# Reviewing a nanobody against a Cytophagales DUF493 protein

The starting design is a 121-residue nanobody (VHH) that sits against a DUF493 domain-containing protein from Cytophagales through its CDR2 and CDR3 loops. The structures are computed, and every effect comes from comparing predicted interfaces, so nothing here is measured.

Target sequence: MSDNFEAFKKKLDDQHDWPTDYLFKFIVPKSRETEVCDFLPKQKIKIKESKKGNYVSVSAMIEMNSSEEVMGIYEKAHKIEGLIAL

Starting binder sequence: QVQLVESGGGLVQAGGSLRLSCTASGYTGSFARMAWYRQAPGKERELVAAITEIGFTTYADSVKGRFTISRDNTKNTVSLQMDSLKPEDTAVYYCNALTEETILNGDDPFWGQGTQVTVSS

The predicted pose of the binder on its target:
């Protein structure tokens, strides 16, 4: 797992010209969706709930200045139990 | 009408390599998660490797360092490079895919029909 971040960072740099708008999308358990506000600006968050109500999709389009900044968001996101980064 | 088709299975000697491929048709979006599972005779189907749309990977402990999962999102294709194969890797390998809606709604994932991998000693 540890070496996946370096390969992913390189992929981000290969695919993007920084700064750019970057789409973050996470699926989180319903009880944890507000934890995403700890690292994404709430006013840019869009939420989509399922009919079952167990999960929500949380997305935000945010200007990022570097792949390091993007990776920092993913590091914080992965601390949320049950979160899937899309 | 999503269909997953696996290829690349076969017979190989221990220590050898195989590359499995799976292509999804009937879906124009991107899958949130694609994965390989395997099932050996008399055993439960187990996760081998998974990869998300953005490239995060998960591996079973038994294959770490030997198998590499990758995907091509433009073709909805997932591949599994299997190196240093062992007789214990003998199984039917199944492609698996989930859309965002599949996850959110708790619907069944999409499965391929499987491809046989046999590793001789």
């Amino acid at each position: 797992m540890s070496d996946n971040f370096e390969a992913f960072k390189k992929k981000l740099d290969d695919q993007h010209d920084w700064p750019t708008d970057y789409l973050f999308k996470f699926i989180v358990p319903k009880s944890r969706e507000t934890e995403v506000c700890d690292f994404l600006p709430k006013q840019k968050i869009k939420i989509k709930e399922s009919k079952k109500g167990n999960y929500v999709s949380v997305s935000a389009m945010i200007e990022m200045n570097s792949s390091e900044e993007v990776m920092g968001i993913y590091e914080k996101a992965h601390k949320i139990e049950g979160l899937i980064a899309l | 009408q999503v269909q997953l088709v696996e290829s690349g299975g076969g017979l190989v000697q221990a220590g050898g390599s195989l590359r499995l491929s799976c292509t999804a048709s009937g879906y124009t979006g991107s899958f949130a998660r694609m994965a390989w599972y395997r099932q050996a005779p008399g055993k439960e189907r187990e996760l081998v490797a998974a990869i998300t749309e953005i490239g995060f990977t998960t591996y079973a402990d038994s294959v770490k360092g030997r198998f590499t999962i990758s995907r091509d999102n433009t073709k909805n294709t997932v591949s599994l490079q299997m190196d240093s194969l062992k007789p214990e890797d003998t199984a039917v390998y199944y492609c698996n895919a989930l859309t965002e809606e599949t996850i959110l709604n708790g619907d069944d994932p999409f499965w391929g029909q499987g491809t046989q991998v046999t590793v001789s000693s």

Numbering is sequential along each chain and follows no antibody scheme. In CDR2, Ile54 and Phe56 rest against target Phe8, Tyr74 and Ala85, with Phe56 also reaching target His78. In CDR3, Glu100 and Glu101 form salt bridges with target Lys25 and Lys48 respectively, while Ile103 and Leu104 lie over target Ile27. Each design is compared with the baseline, the best design up to that point.

## Glu101Ala

Binder Glu101 pairs with target Lys48, and this edit cuts it back to a methyl group. Predicted affinity is maintained, and the baseline stays. Ala101 has no lasting contact with the target. The salt bridge probably contributes little, as is common for charge pairs exposed to water.

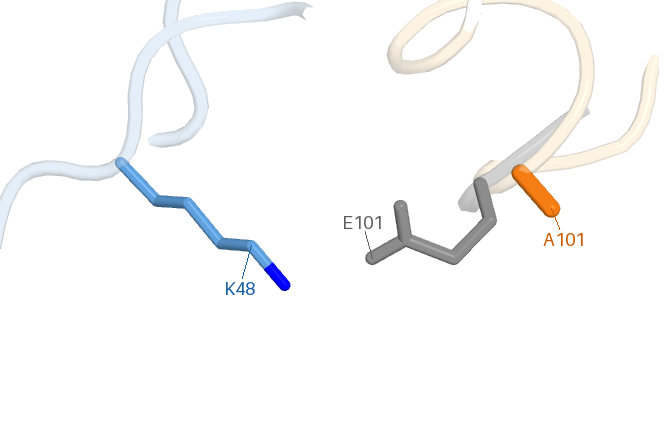
Glu101Ala beside target Lys48, with the old side chain in gray, the new one in orange and target residues in blue. Each close-up shows one of several predicted models, with close polar atoms joined by dashes; the text counts only contacts that most of the models share.

## Glu101Val

The same partner of target Lys48 now becomes a branched hydrophobic residue. The computed result is parity with the baseline, which is kept. Val101 also fails to engage the target, and binder Leu104 loses its contact with target Ser57. Both substitutions suggest that the charge at position 101 is dispensable.

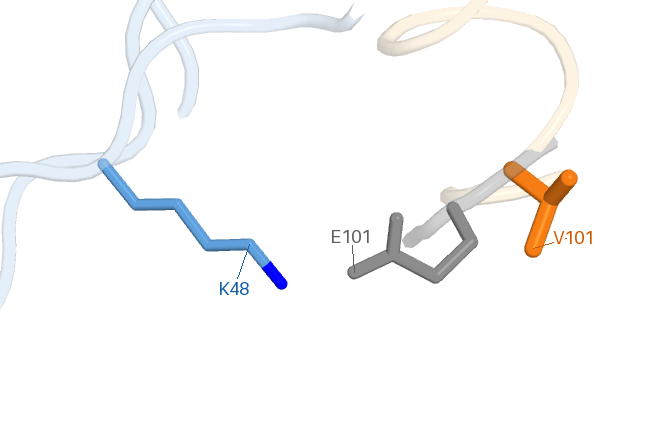
Glu101Val beside target Lys48.

## Thr52Asp

Binder Thr52, in CDR2, only grazes target Ala85. With Thr52Asp, the binder is predicted to bind far more tightly, and this becomes the baseline. Asp52 hydrogen-bonds to target His78 and to the backbone of target Ala85. Binder Arg33 now reaches target Ile84, while binder Ile51 and framework Arg71 engage target Asn4. A short carboxylate is well suited to accepting hydrogen bonds, and it probably anchors the loop so that these other contacts can form.

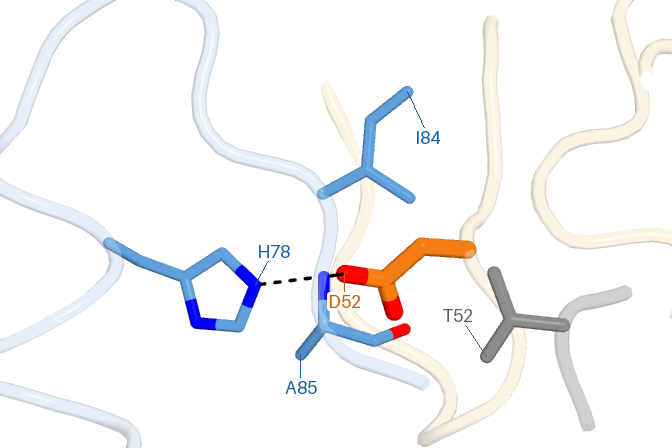
Thr52Asp with target His78, Ile84 and Ala85.

## Phe56Leu

In the current baseline, binder Phe56 lies against target Phe5 and His78. In the Phe56Leu design the modelled interaction is strengthened, and the edit is carried forward. Leu56 keeps both partners and adds target Met1. Binder Asp52 settles against target Ala85, and binder Thr57 gains a backbone hydrogen bond with target His78. Leucine may fit this surface better than a rigid ring while staying hydrophobic.

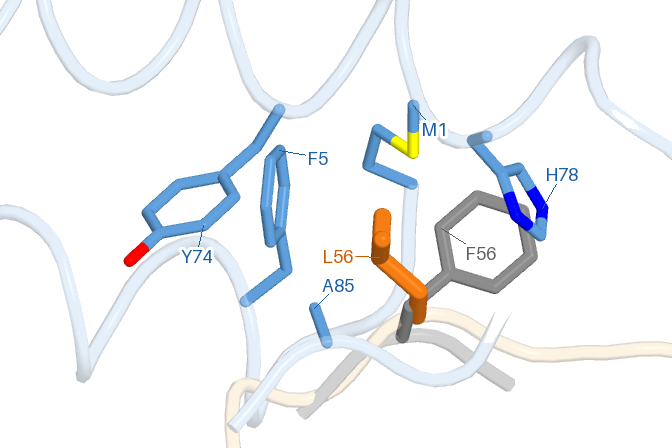
Phe56Leu with target Met1, Phe5, Tyr74, His78 and Ala85.

## Ile54Val, Gly106Glu and Pro109Gly

Binder Ile54 contacts target Phe5, Phe8, Tyr74 and Ala85. In CDR3, Gly106 has a backbone hydrogen bond with target Lys52, and Pro109 has no stable partner. Predicted binding improves, and all three edits enter the baseline.

Val54 keeps the old contacts except target Phe5, and Gly109 stays clear of the target. Glu106 nestles into the target loop, hydrogen-bonding to Ser50 and Asn54 and to the backbone of Lys52, Gly53 and Asn54. That network is a plausible source of the gain, but this design cannot separate the edits.

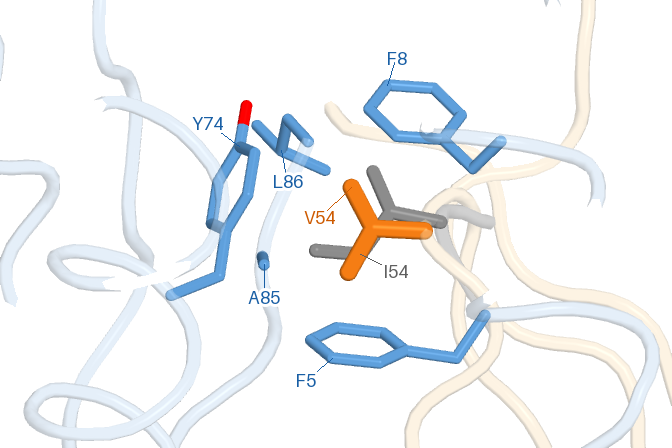
Ile54Val with target Phe5, Phe8, Tyr74, Ala85 and Leu86.

## Ala32Tyr

Binder Ala32, in CDR1, brushes target Ile84, Ala85 and Leu86. Predicted affinity is greatly worsened by tyrosine here, so alanine stays. Tyr32 reaches target Leu86, but binder Asp52 loses its hydrogen bond to target Ala85, and binder Arg71 its bond to target Asn4. The ring probably crowds the target's C-terminus and disturbs the neighbouring CDR2.

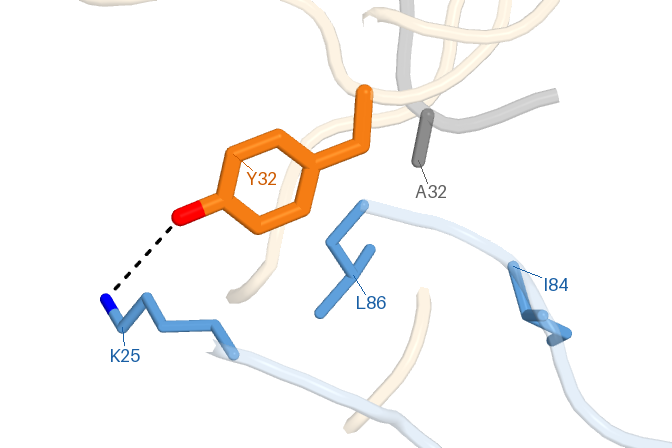
Ala32Tyr with target Lys25, Ile84 and Leu86.

## Val54Tyr

Binder Val54 sits among target Phe8, Tyr74 and Ala85. For Val54Tyr, the computed result is a loss relative to the baseline, and valine is retained. Tyr54 keeps these partners and adds target Leu86, including a hydrogen bond to its backbone. However, binder Asp52 lets go of target Ala85, and binder Ile51 of target Asn4. The larger side chain seems to gain its own contacts at its neighbours' expense.

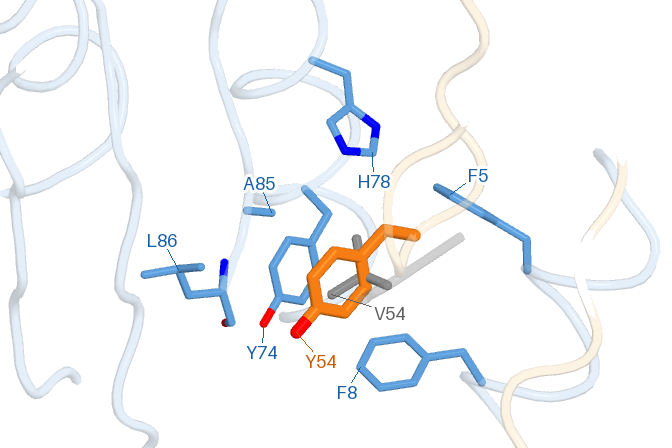
Val54Tyr with target Phe8, Tyr74, Ala85 and Leu86.

## Asp52Tyr

Binder Asp52 rests against target Ala85 and hydrogen-bonds to its backbone. With Asp52Tyr, the binder is expected to bind far less tightly, and the edit is dropped. Tyr52 touches target Ile84 instead, while binder Arg33 loses that residue and binder Ile51 loses target Asn4. A bulky ring apparently cannot replace the compact polar anchor.

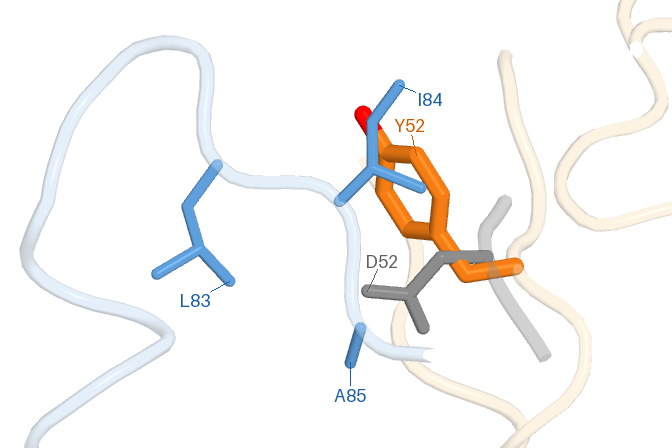
Asp52Tyr with target Leu83, Ile84 and Ala85.

## Glu106Asn

Binder Glu106 is hydrogen-bonded into the target loop from Ser50 to Asn54. In the Glu106Asn design the predicted interaction is weakened, so glutamate stays. Asn106 still bonds to the backbone of target Lys52 and Asn54, but the bonds to target Ser50, Gly53 and the Asn54 side chain disappear. Binder Leu104 also loses target Ser50 and Lys51. The loop probably needs glutamate's reach, its charge, or both.

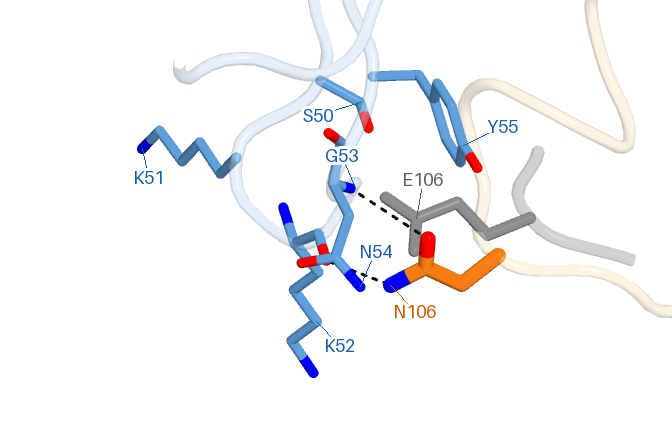
Glu106Asn with the target stretch from Ser50 to Tyr55.

## Val54Leu, Glu100Trp and Asn105Asp

Binder Val54 touches target Phe8, Tyr74 and Ala85. Binder Glu100 pairs with target Lys25 and meets Leu86, while binder Asn105 skims target Lys51. Modelled binding worsens sharply, and none of these edits is kept.

Leu54 and Asp105 have the same partners as their predecessors. Trp100 spreads over target Lys25, Ile27, Ser57 and Leu86 but cannot form the salt bridge, and binder Ile51 and Asp52 lose contacts. The missing charge or the added bulk could be responsible, and no edit is isolated.

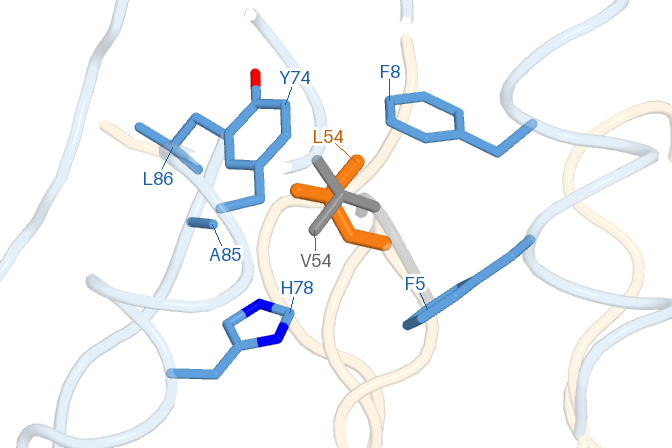
Val54Leu with target Phe8, Tyr74 and Ala85.

## Thr102Leu

Binder Thr102, in CDR3, has no persistent contact with the target. Predicted affinity is greatly improved by leucine here, giving a new baseline. Leu102 does not engage the target either. Binder Leu104 trades target Lys48 for Ile27, and binder Thr57 regains a backbone hydrogen bond with target His78. These small shifts do not explain so large a gain, though an effect on the shape of CDR3 is possible.

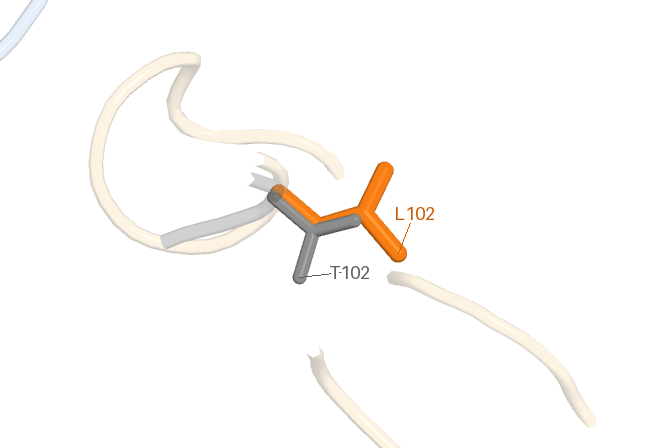
Thr102Leu, with no target residue close enough to be drawn.

## Val54Tyr with Leu102 in place

Binder Val54 now contacts target Phe5 as well as Phe8, Tyr74 and Ala85. The computed result for Val54Tyr is a large loss against this baseline, which stands. Tyr54 again bonds to the backbone of target Leu86, while binder Arg33, Ile51 and Asp52 all lose contacts. The repeat supports the inference that tyrosine is too large for this site.

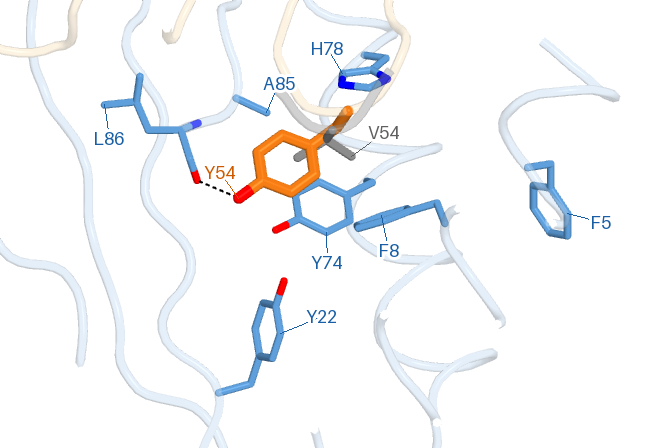
Val54Tyr with target Phe5, Phe8, Tyr74, Ala85 and Leu86.

## Ile103Trp

Binder Ile103 lies against target Ile27. With Ile103Trp, the binder is predicted to bind much less tightly, so isoleucine remains. Trp103 covers target Ile27, Tyr55 and Ile84, but CDR2 loses contacts with target Ser2, Asn4 and Phe5. The indole may act as a wedge, lifting the binder away from the target's N-terminus.

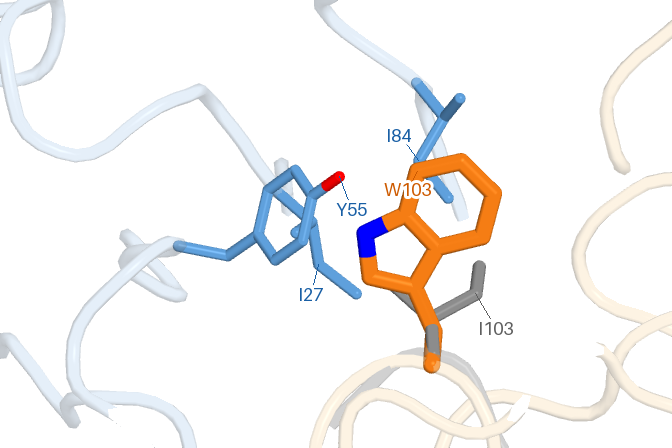
Ile103Trp with target Ile27, Tyr55 and Ile84.

## Leu56His

Binder Leu56 touches target Met1, Phe5 and His78. In the Leu56His design the modelled interaction is weakened, and leucine is kept. His56 retains only target His78. Binder Asp52 gains a hydrogen bond to that histidine, while binder Thr57 loses one. A polar ring is probably a poor match for the hydrophobic side chains of target Met1 and Phe5.

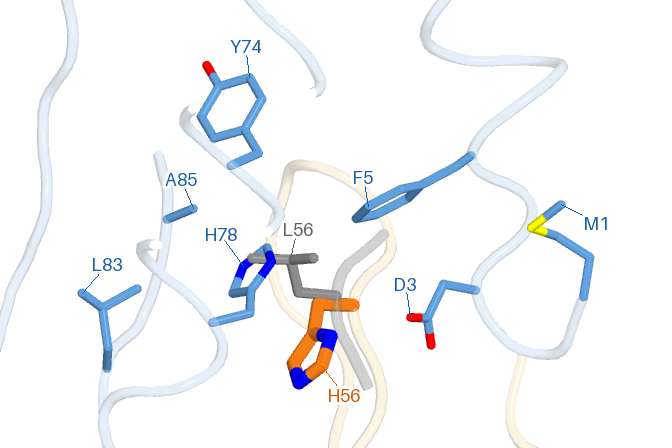
Leu56His with target Met1, Phe5 and His78.

## Asp52His, Leu56Met and Glu106Phe

These edits replace the binder's anchor at target Ala85, its contact with target Met1, Phe5 and His78, and its network around target Asn54. Predicted binding worsens greatly, and the baseline is unchanged.

The binder shifts on the target. His52 keeps a hydrogen bond to the target Ala85 backbone, Met56 lies against target Tyr74, His78 and Ala85, and Phe106 only grazes target Lys52. Losing the Glu106 network likely matters, although the blame cannot be apportioned.

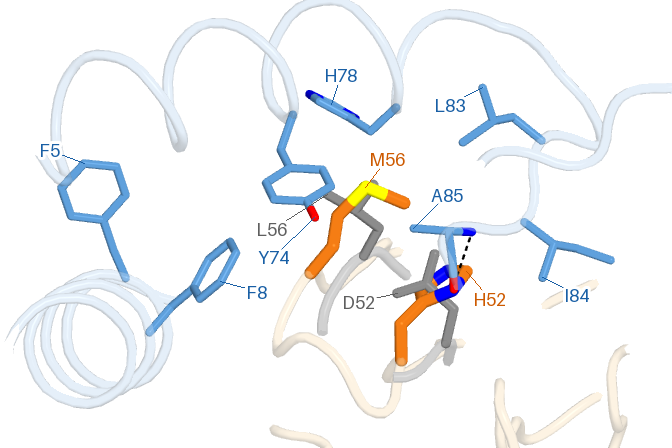
Leu56Met and Asp52His with target Tyr74, His78, Ile84 and Ala85.

## Asp52Thr, Leu56Phe and Glu106Gly

The same binder positions, which hold target Ala85, the Phe5 patch and the Asn54 loop, return to their starting residues. Predicted affinity is greatly worsened, and the reversions are discarded. The binder again moves: Thr52 meets target Leu86, Phe56 touches target Ser2, Phe8, Tyr74 and Ala85, and Gly106 has no lasting partner. This agrees with the earlier gains at these positions, and suggests that Val54, Leu102 and Gly109 cannot hold the pose alone.

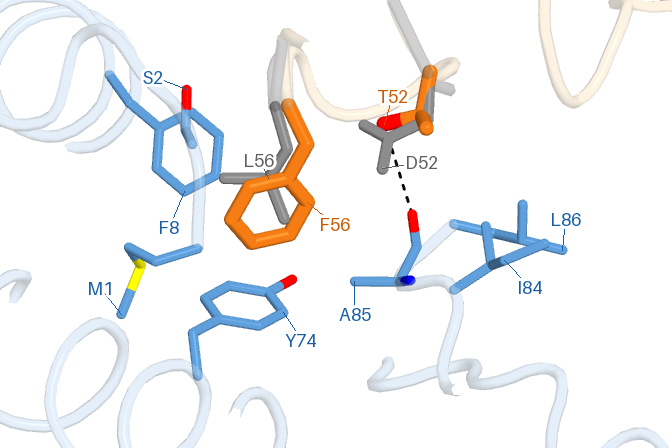
Leu56Phe and Asp52Thr with target Ser2, Phe8, Tyr74, Ala85 and Leu86, the old binder laid onto the new pose.

## Asp52Ile, Gly55Ser and Leu56Tyr

Binder Asp52 bonds to target Ala85, the backbone of binder Gly55 bonds to target Ser2, and binder Leu56 touches target Met1, Phe5 and His78. The computed result is a large loss, so the baseline stands. Ile52 touches only target Ile84, Tyr56 keeps only target His78, and Ser55 has no stable contact. Every edited position gives something up, and none can be singled out.

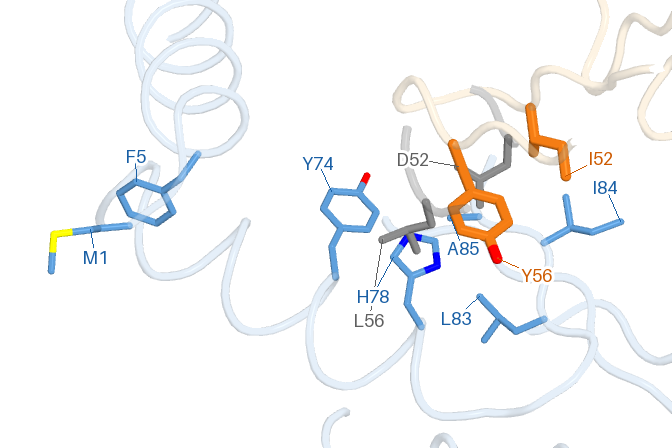
Leu56Tyr and Asp52Ile with target Met1, Phe5, His78, Ile84 and Ala85.

## Ile51Gln

Binder Ile51 leans on target Asn4. With Ile51Gln, the binder is expected to bind less tightly, and the edit is not kept. Gln51 does not engage the target. CDR2 gains contacts with target Ile84, Ala85 and Leu86 but loses target Ser2 and Phe5. Isoleucine may help hold the loop in a shape that reaches the target's N-terminus.

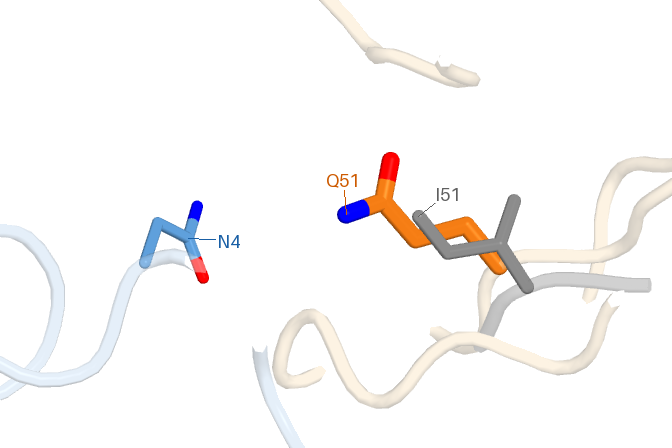
Ile51Gln beside target Asn4.

## Asp52Ile

Binder Asp52, hydrogen-bonded to the target Ala85 backbone, is here the only residue changed. The predicted interaction is greatly weakened, and aspartate stays. Ile52 touches target Ala85 and Leu86, but its side chain cannot hydrogen-bond. The binder shifts, losing contacts from Arg33, Ile51 and Val54. Since isoleucine is much smaller than tyrosine, this suggests that polarity matters here as well as size.

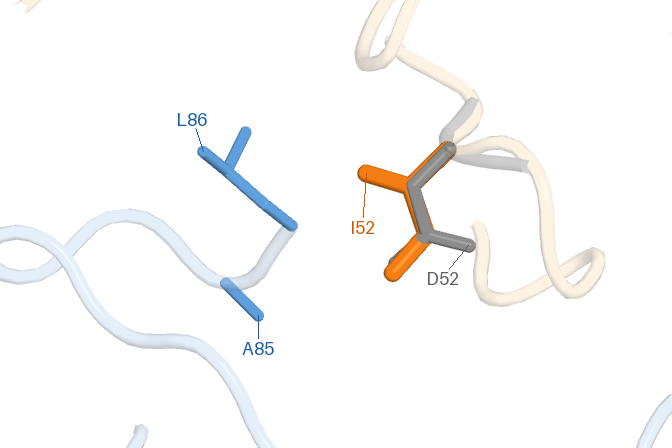
Asp52Ile with target Ala85 and Leu86, the old binder laid onto the new pose.

## The resulting design and what the target wants

The best design is the baseline set by Thr102Leu, which also carries Thr52Asp, Ile54Val, Phe56Leu, Gly106Glu and Pro109Gly. It is predicted to bind far better than the start, with a confidently modelled interface.

Final binder sequence: QVQLVESGGGLVQAGGSLRLSCTASGYTGSFARMAWYRQAPGKERELVAAIDEVGLTTYADSVKGRFTISRDNTKNTVSLQMDSLKPEDTAVYYCNALTEELILNEDDGFWGQGTQVTVSS

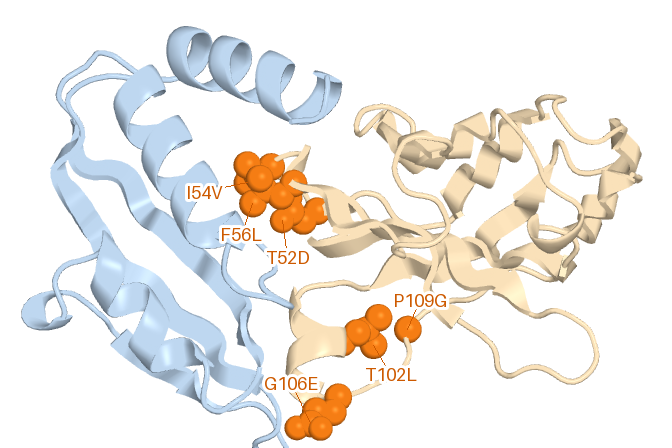
The whole final complex, with the target in pale blue, the binder in pale orange and side chains that differ from the start as orange spheres.

The predictions favor an acidic anchor on each of the binder's main contact loops: Asp52 at the backbone of target Ala85, and Glu106 in the target's Ser50 to Asn54 loop. Around them, they favor aliphatic side chains: Ile51 at target Asn4, Val54 among target Phe5, Phe8 and Tyr74, Leu56 against target Met1 and Phe5, and Ile103 at target Ile27. Binder Leu102 is favored too, for reasons the contacts leave unclear.

Binder Glu100, paired with target Lys25, is prudent to keep, though it is never changed alone, and Leu104 is an untested part of the interface. Position 101 tolerates alanine or valine. The predictions argue against large aromatics at binder positions 32, 52, 54 and 103, against polar replacements for Ile51 and Leu56, and against giving up either acidic anchor. On this target, a side chain that gains contacts by displacing CDR2 tends to lower predicted binding.